Scientist: The target is the [ribosomal protein bS18]-alanine N-acetyltransferase from Actinomycetota.

Target sequence: MPVTSATIRSMQWSDVESVVALEQQLFPVDAWSPEAFWAELALVPQTRCYIVAVDSHEQIVGYAGLFNAGSDADIQTVAVAPDAQGRGIGRLLLRSLLDTARSRGSSRVFLEVRSDNASAMAMYLAHGFEQLNVRRDYYAPGVDAVVMRLMVGHE

Starting minibinder sequence: DDEVRIYIFTLKDKKTGEYDVLVLLVLIGPNIKPYPVAILKVKNKEELEKLIEKVEKNREDIALEVLGEPYPDVEVIVKYEEN

The two are predicted to dock like this:
């Protein structure tokens, strides 16, 4: 695995302004509000885990979030700034969330990914996620949501 | 039915000793609905403790003002963070 210069840390409420700027850049139609991120952070660590990837200049270049309830967990988002993509940051974020899910006793992890996002799908498949079903035209005409699941073992 | 919590997020600047504070009211029902109440800076720990005490004393009045109806048993939760 390539070594990145980005580091992972917990998302703080004061990061949300920077996170929303990236969110708006990456998801201009469906961007979450600052209030939505703050609501998620309110529920950390009981049922949420939110993290950021920070570069050597202390800039947020990615973020990710997990919801967990009982033995199930759901990856809410894994996002990397466009100019930071292709450097393994997405994998670093994903592995951190999966470690958290495992440590909190999750046995299944779910996510939804766009059918036109080949690199994200490849990453999830490489980490053991399996496709369960497809929600046709969920994001746009011809752009489906692929529902994926990872079964997590104890260790 | 629905549950109301007021979260006080704090962020201490170790260099100055000041705190950045977010007061967030959250209505917890079938959906989670956030309502920012205040964003402010306080000088030190003593002023932070006064702010927390004021929120705790007035928690039901804050909920009534924000939500438009009374809620008993509003919980106040403080989250401490550092730079």
């Amino acid at each position: 695995m390539p070594v990145t210069s980005a580091t992972i840390r917990s998302m703080q409420w004061s990061d949300v302004e920077s996170v929303v700027a990236l969110e708006q850049q990456l998801f201009p139609v469906d961007a979450w509000s600052p209030e939505a991120f703050w609501a998620e952070l309110a529920l950390v660590p009981q049922t949420r885990c939110y993290i950021v990837a920070v570069d050597s200049h202390e800039q947020i270049v990615g973020y990710a979030g997990l919801f967990n309830a009982g033995s199930d967990a759901d990856i809410q988002t894994v996002a990397v700034a466009p100019d930071a993509q292709g450097r393994g940051i997405g994998r670093l974020l994903l592995r951190s969330l999966l470690d958290t899910a495992r440590s909190r006793g999750s046995s299944r992890v779910f996510l939804e990914v766009r059918s036109d996002n080949a690199s994200a799908m490849a990453m999830y498949l490489a980490h053991g996620f399996e496709q369960l079903n497809v929600r046709r035209d969920y994001y746009a005409p011809g752009v489906d949501a692929v529902v994926m699941r990872l079964m997590v073992g104890h260790e | 039915d629905d549950e109301v919590r007021i979260y006080i997020f704090t962020l201490k600047d170790k260099k100055t000793g000041e705190y950045d504070v977010l007061v967030l009211l959250v209505l917890i029902g079938p959906n989670i609905k956030p309502y920012p109440v205040a964003i402010l800076k306080v000088k030190n720990k003593e002023e932070l403790e006064k702010l927390i005490e004021k929120v705790e004393k007035n928690r039901e009045d804050i909920a009534l003002e924000v939500l438009g109806e009374p809620y008993p048993d509003v919980e106040v939760i403080v989250k401490y963070e550092e730079n």

Colleague: All structures here, and all verdicts on whether binding rises, falls or holds, are computed rather than measured.

Scientist: Take L22->M with E81->H. Binder L22, on strand 2, packs against target W13 and W38, and loop residue E81 against target Q12. Is that bad news for binding?

Colleague: Yes, predicted binding suffers badly, and no reliable pose emerges. Either change could be responsible. The starting design remains the parent, the one we build on.

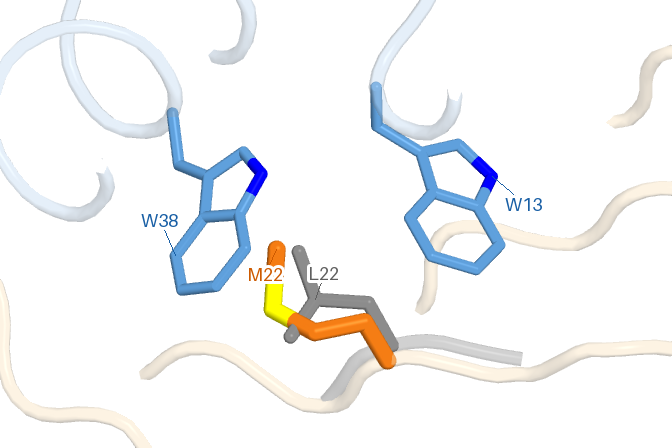
L22->M beside target W13 and W38, with the old side chain gray, the new one orange and target residues blue. Here and below, any dashes link polar atoms that lie close in one sampled model; the discussion ignores those that don't recur across predictions.

Scientist: Binder P34, on strand 3, touches target E35 and A39. K79, on strand 4, hydrogen-bonds to the target backbone at L41, A42 and V44. What would you anticipate from P34->R with K79->E?

Colleague: A steep predicted decline, with no dependable pose. Glutamate cannot donate hydrogen bonds to backbone carbonyls as lysine can, though the bulky arginine may also contribute.

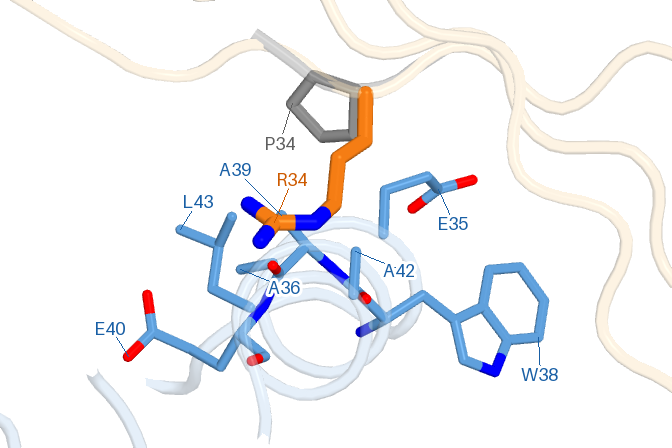
P34->R near target E35 and A39, with the variant laid onto the parent's pose.

Scientist: L11->K with K79->Q: keep or toss? Binder L11, on strand 1, rests on target W13, and K79 makes those backbone bonds.

Colleague: Toss; modelled binding is far worse. K11 touches target W13 and S14, and new hydrogen bonds form elsewhere, but Q79 only grazes target A42 and binder F9 loses target L41. The shorter, neutral glutamine probably cannot replace lysine's anchor.

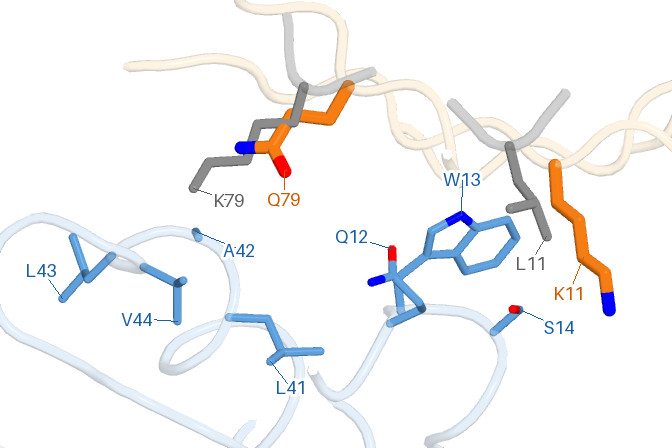
K79->Q and L11->K with target W13, S14, L41, A42 and V44.

Scientist: Does L22->R with E82->K favour binding? Binder L22 meets both target tryptophans, and the backbone of loop residue E82 bonds to target Q12.

Colleague: It strongly disfavours predicted binding, leaving no convincing pose. Burying a charge against the tryptophans is a plausible cost, but the loop's charge reverses too.

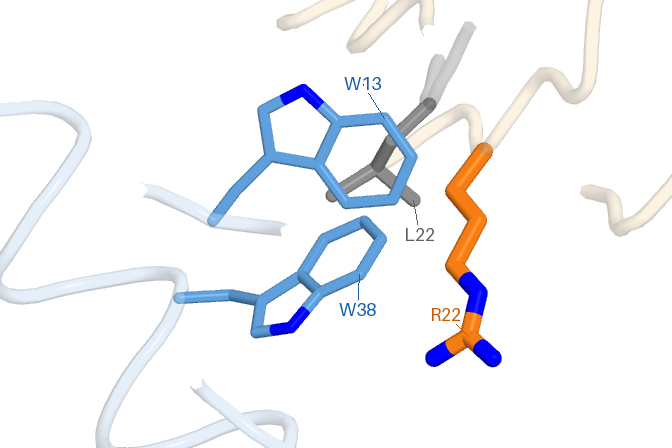
L22->R beside target W13 and W38.

Scientist: Is L11->A with E81->Q predicted to improve on the parent? The old side chains lie against target W13 and Q12, respectively.

Colleague: No, it is a step backward. Q81 keeps target Q12 and bonds to the W13 backbone, while A11 only brushes W13 and S14. Alanine is probably too short to cover the ring.

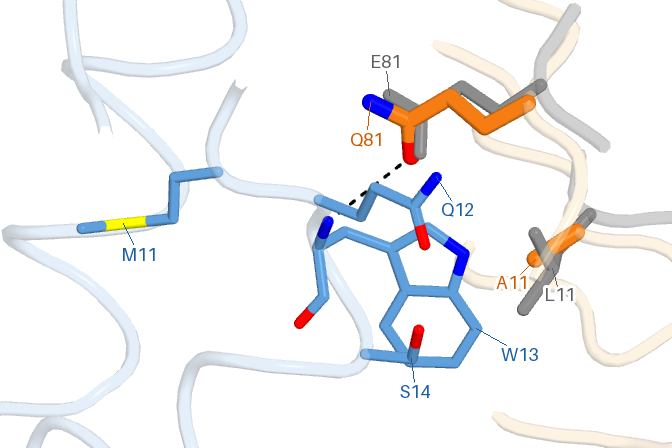
E81->Q and L11->A near target Q12, W13 and S14.

Scientist: Binder Y7, on strand 1, packs against target A42, and E81 against target Q12. Do Y7->G and E81->I spell trouble?

Colleague: Yes, predicted binding falls sharply, and the pose is uncertain. Glycine removes the ring and may loosen the strand, while isoleucine takes away a polar group. Their effects can't be separated.

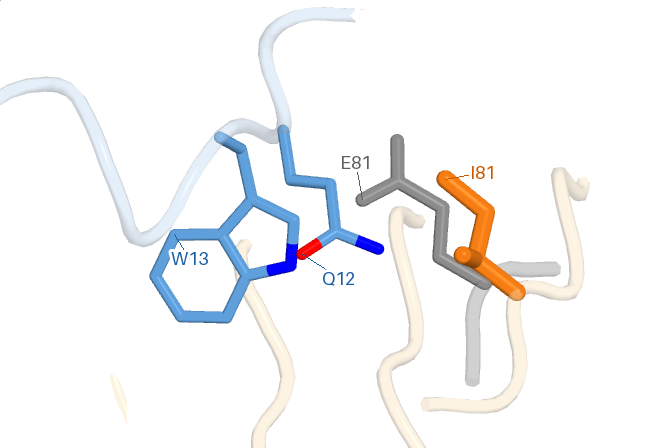
E81->I near target Q12 and W13, with the variant laid onto the parent's pose.

Scientist: What would you expect from D20->L with I39->F? Binder D20, on strand 2, touches target W13, and I39, on strand 3, touches target W38.

Colleague: A large predicted decline. L20 still meets W13, but F39 has no lasting contact with the target. The ring may fit poorly, or removing the aspartate may cost something the contacts don't show.

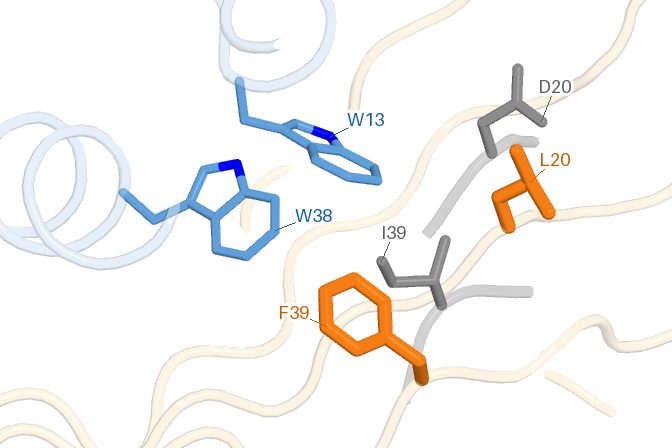
D20->L and I39->F with target W13 and W38.

Scientist: Keep or toss V21->I with L22->M? On binder strand 2, V21 grazes target W13, and L22 packs against W13 and W38.

Colleague: Toss; computed binding worsens. Both new residues keep the same partners, so the contacts don't explain the loss.

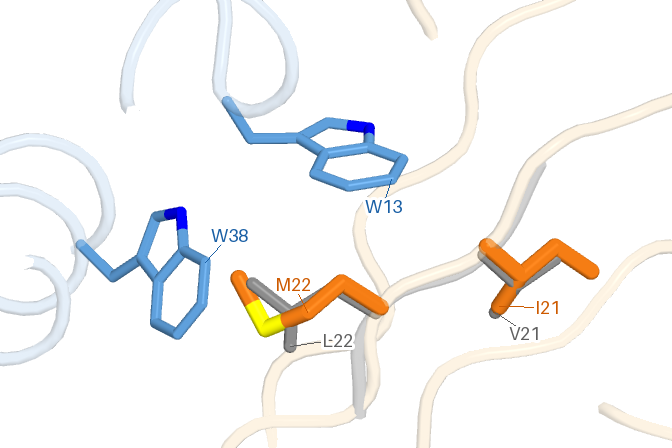
L22->M and V21->I beside target W13 and W38.

Scientist: Comment on L11->K with Y80->P. Binder L11 lies on target W13, while Y80, on strand 4, has no consistent target contact.

Colleague: The pair favours predicted binding and becomes the parent. K11 still packs on W13, as lysine's long hydrocarbon stem allows, and P80 stays clear of the target. Binder T10 gains a backbone bond to W13, and E81 now touches W13 and bonds to the target's S14 backbone. Proline may steady the neighbouring loop, but neither change earns sole credit. This also points to K79->Q as the earlier problem alongside L11->K.

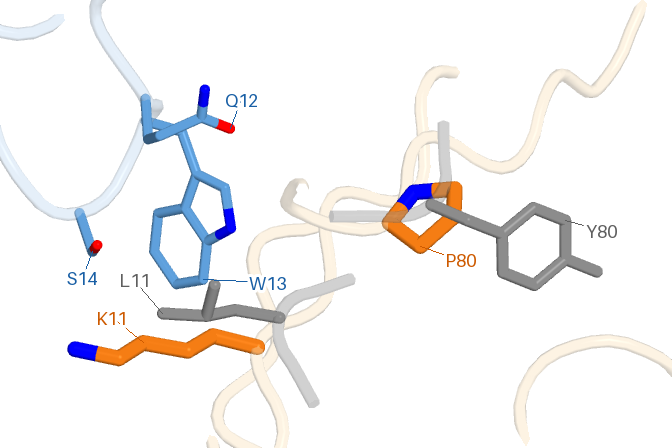
L11->K and Y80->P with target Q12, W13 and S14.

Scientist: Would T10->I with K11->I improve on this new parent? Binder T10 has that backbone bond to target W13, and K11 packs against the same residue.

Colleague: No, the prediction is worse. I11 touches target Q12 and W13, and binder I39 reaches W13, but position 10 loses its bond. Binder I32, K79 and E81 also lose their links to target L43, L41 and W13, respectively. The isoleucines may shift how the sheet sits.

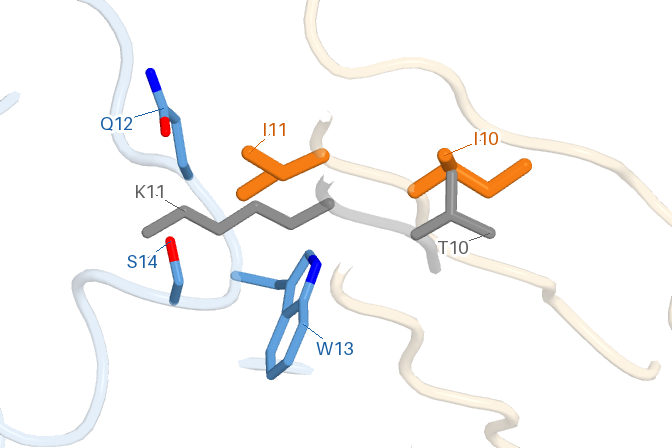
K11->I and T10->I near target Q12, W13 and S14.

Scientist: On binder strand 2, D20 touches target W13 and L24 touches target W38. Are D20->E and L24->K bad news?

Colleague: Yes, modelled binding suffers greatly, with no trustworthy pose. I suspect the charge placed against W38, although the longer acid at 20 may matter too.

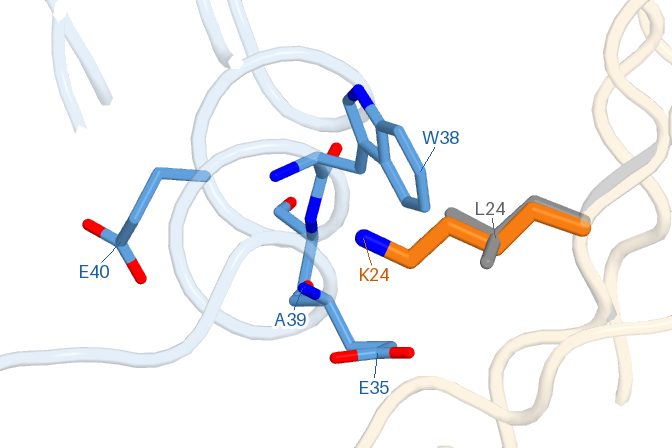
L24->K near target E35, W38 and A39, with the variant laid onto the parent's pose.

Scientist: What do you anticipate from P34->G with P36->T? Both prolines, on binder strand 3, touch target E35, and P34 also touches target A39.

Colleague: A predicted improvement, so both changes carry forward. T36 packs against E35 and hydrogen-bonds to it, while G34 makes only glancing contact. Binder V26 gains target A39, and I32 gains target A39 and E40, though E81 loses its W13 packing and its bond to the S14 backbone. Removing the rigid prolines may let the sheet settle against that target helix.

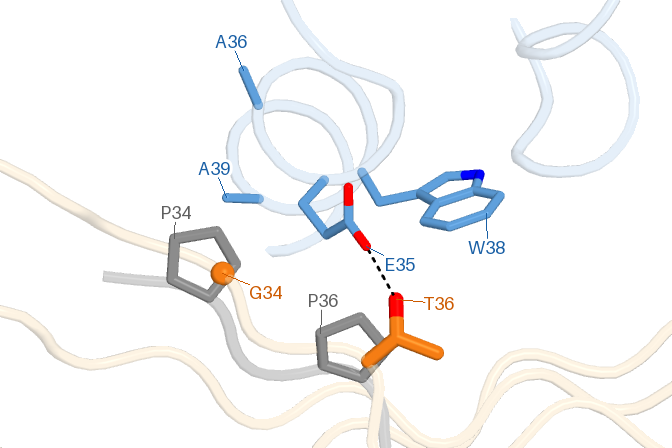
P34->G and P36->T beside target E35, W38 and A39.

Scientist: L24->E with E82->R: keep or toss? Binder L24 rests on target W38, and E82 both packs against target Q12 and bonds to it through its backbone.

Colleague: Toss; predicted binding is far worse and no clear pose appears. Variants with either charge at 24 fare badly, as do those with a positive residue at 82, but always with another change present.

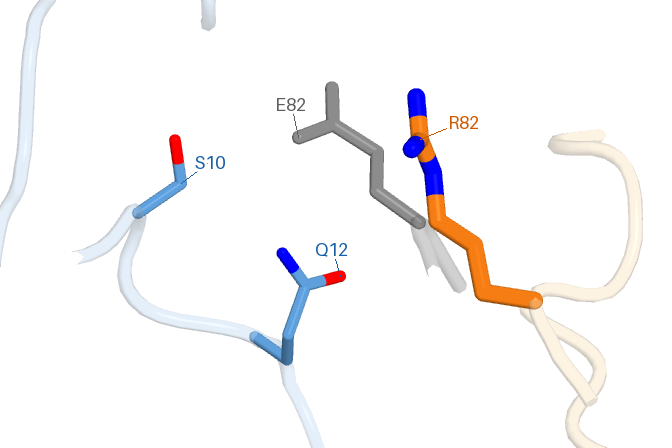
E82->R near target S10 and Q12, with the variant laid onto the parent's pose.

Scientist: Binder I28, on strand 2, brushes target L43. E81 touches target Q12 and bonds to S14. Do I28->M and E81->K favour binding or disfavour it?

Colleague: They heavily disfavour it in the prediction, and the binder sits differently. M28 now meets target W38, and K81 lies near the like-charged target R48. Losing E81's contacts may unseat the binder, though that repulsion belongs only to the new pose.

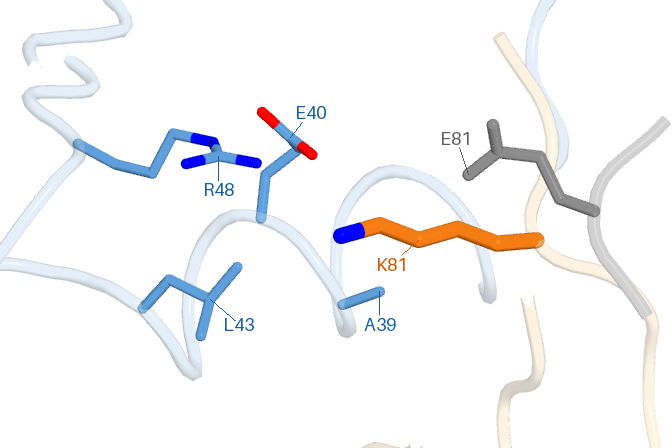
E81->K with target A39, E40, L43 and R48, the old binder laid onto the new pose.

Scientist: Is L40->K with K45->E expected to beat the parent? Neither binder L40, on strand 3, nor K45, on helix 1, keeps contact with the target.

Colleague: No, it is predicted to be roughly equal, so the parent stays. The new residues don't engage the target either, which probably explains why their charges are tolerated.

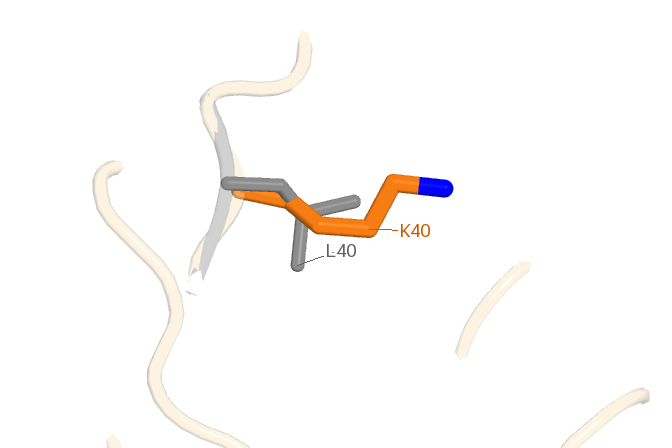
L40->K, with no target residue close enough to be drawn.

Scientist: Is Y7->F with K79->E bad news? Binder Y7 packs on target A42, and K79 bonds to the target backbone at L41, A42 and V44.

Colleague: Yes, predicted binding drops. F7 keeps A42, but E79 loses hold of the target, and binder F9 again loses target L41. That suggests the lysine's amino group matters more than the tyrosine's hydroxyl.

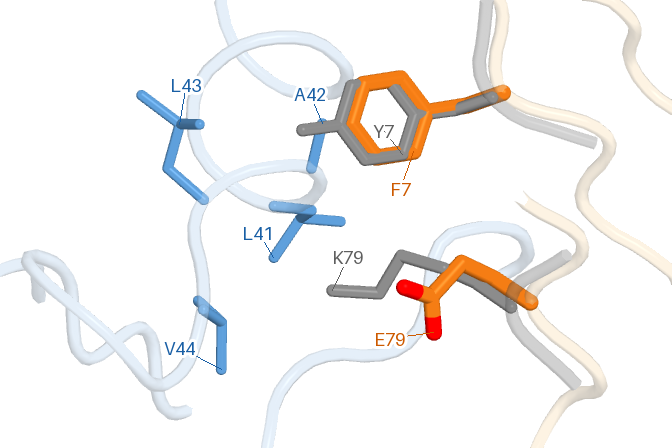
K79->E and Y7->F near target L41, A42 and V44.

Scientist: What would you expect of I28->L with E81->Q? Binder I28 skims target L43, while E81 meets target Q12 and S14.

Colleague: Essentially no predicted change, and the parent stands. L28 packs on L43, Q81 keeps Q12 and bonds to target W13 and S14, and binder K79 adds packing on target A42. More contacts bring no clear gain. Glutamine seems acceptable here, hinting that L11->A caused the earlier decline with E81->Q.

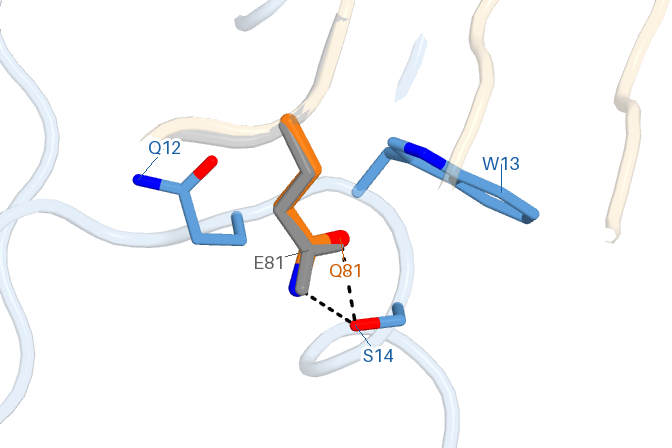
E81->Q beside target Q12, W13 and S14.

Scientist: Keep or toss K33->G with T36->V? On binder strand 3, K33 grazes target A39, and T36 packs against and bonds to target E35.

Colleague: Either; computed binding is about the same, and the parent is retained. G33 still grazes A39. V36 loses the hydrogen bond but packs against target E35 and W38, so the hydroxyl looks dispensable when a similarly shaped side chain replaces it.

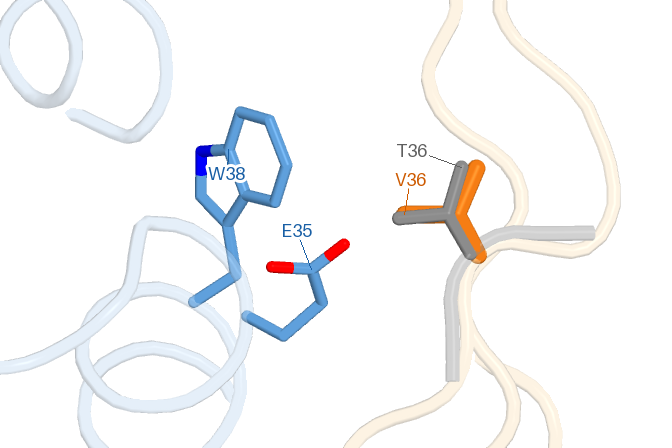
T36->V beside target E35 and W38.

Scientist: Comment on D20->A with L22->F. Binder D20 touches target W13, and L22 touches both W13 and W38.

Colleague: The pair strongly disfavours predicted binding, and no credible pose results. Phenylalanine may crowd the tryptophans, or alanine may leave a gap.

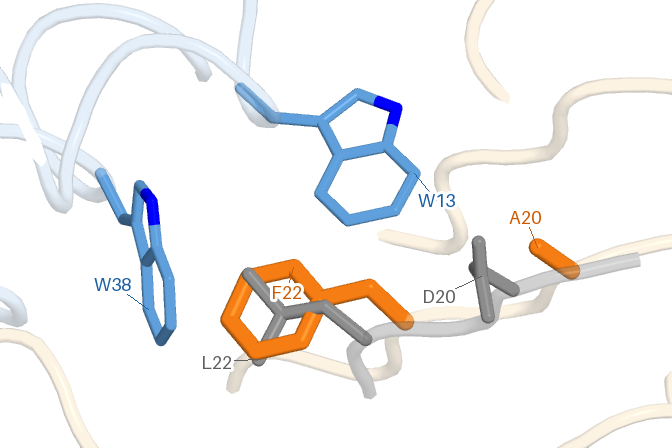
L22->F and D20->A beside target W13 and W38.

Scientist: Which design comes out best overall?

Colleague: The one carrying L11->K, Y80->P, P34->G and P36->T. It is predicted to bind far better than the start, with a confidently modelled interface.

Final sequence: DDEVRIYIFTKKDKKTGEYDVLVLLVLIGPNIKGYTVAILKVKNKEELEKLIEKVEKNREDIALEVLGEPYPDVEVIVKPEEN

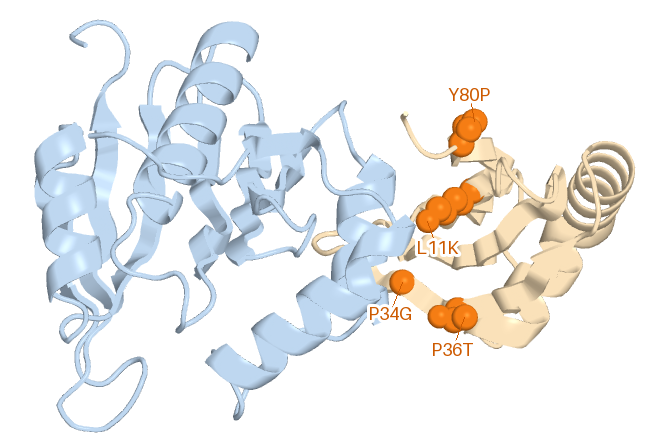
The whole final complex, with the target pale blue, the binder pale orange and side chains that differ from the start as orange spheres.

Scientist: So what does this target want from a binder?

Colleague: The predictions favour a largely nonpolar sheet face over target W13, W38 and A42. That means aromatic rings at binder 7 and 9, leucines at 22 and 24, and V26 and I32 against the target helix around A39. Lysine suits binder 11, beside T10's backbone bond to target W13, and aspartate is the safest choice at 20.

They also favour polar anchors at the edges: binder K79 for the target backbone at L41, A42 and V44, glutamate or glutamine at 81 near target Q12 and S14, and E82 beside Q12. The best design has glycine at binder 34 and proline at 80, and either threonine or valine suits 36.

Avoid replacing binder K79 or L22, putting a charge at 24, shrinking 11 to alanine, or making 81 or 82 positive. Because the changes come in pairs, each of these preferences is an inference about predicted binding.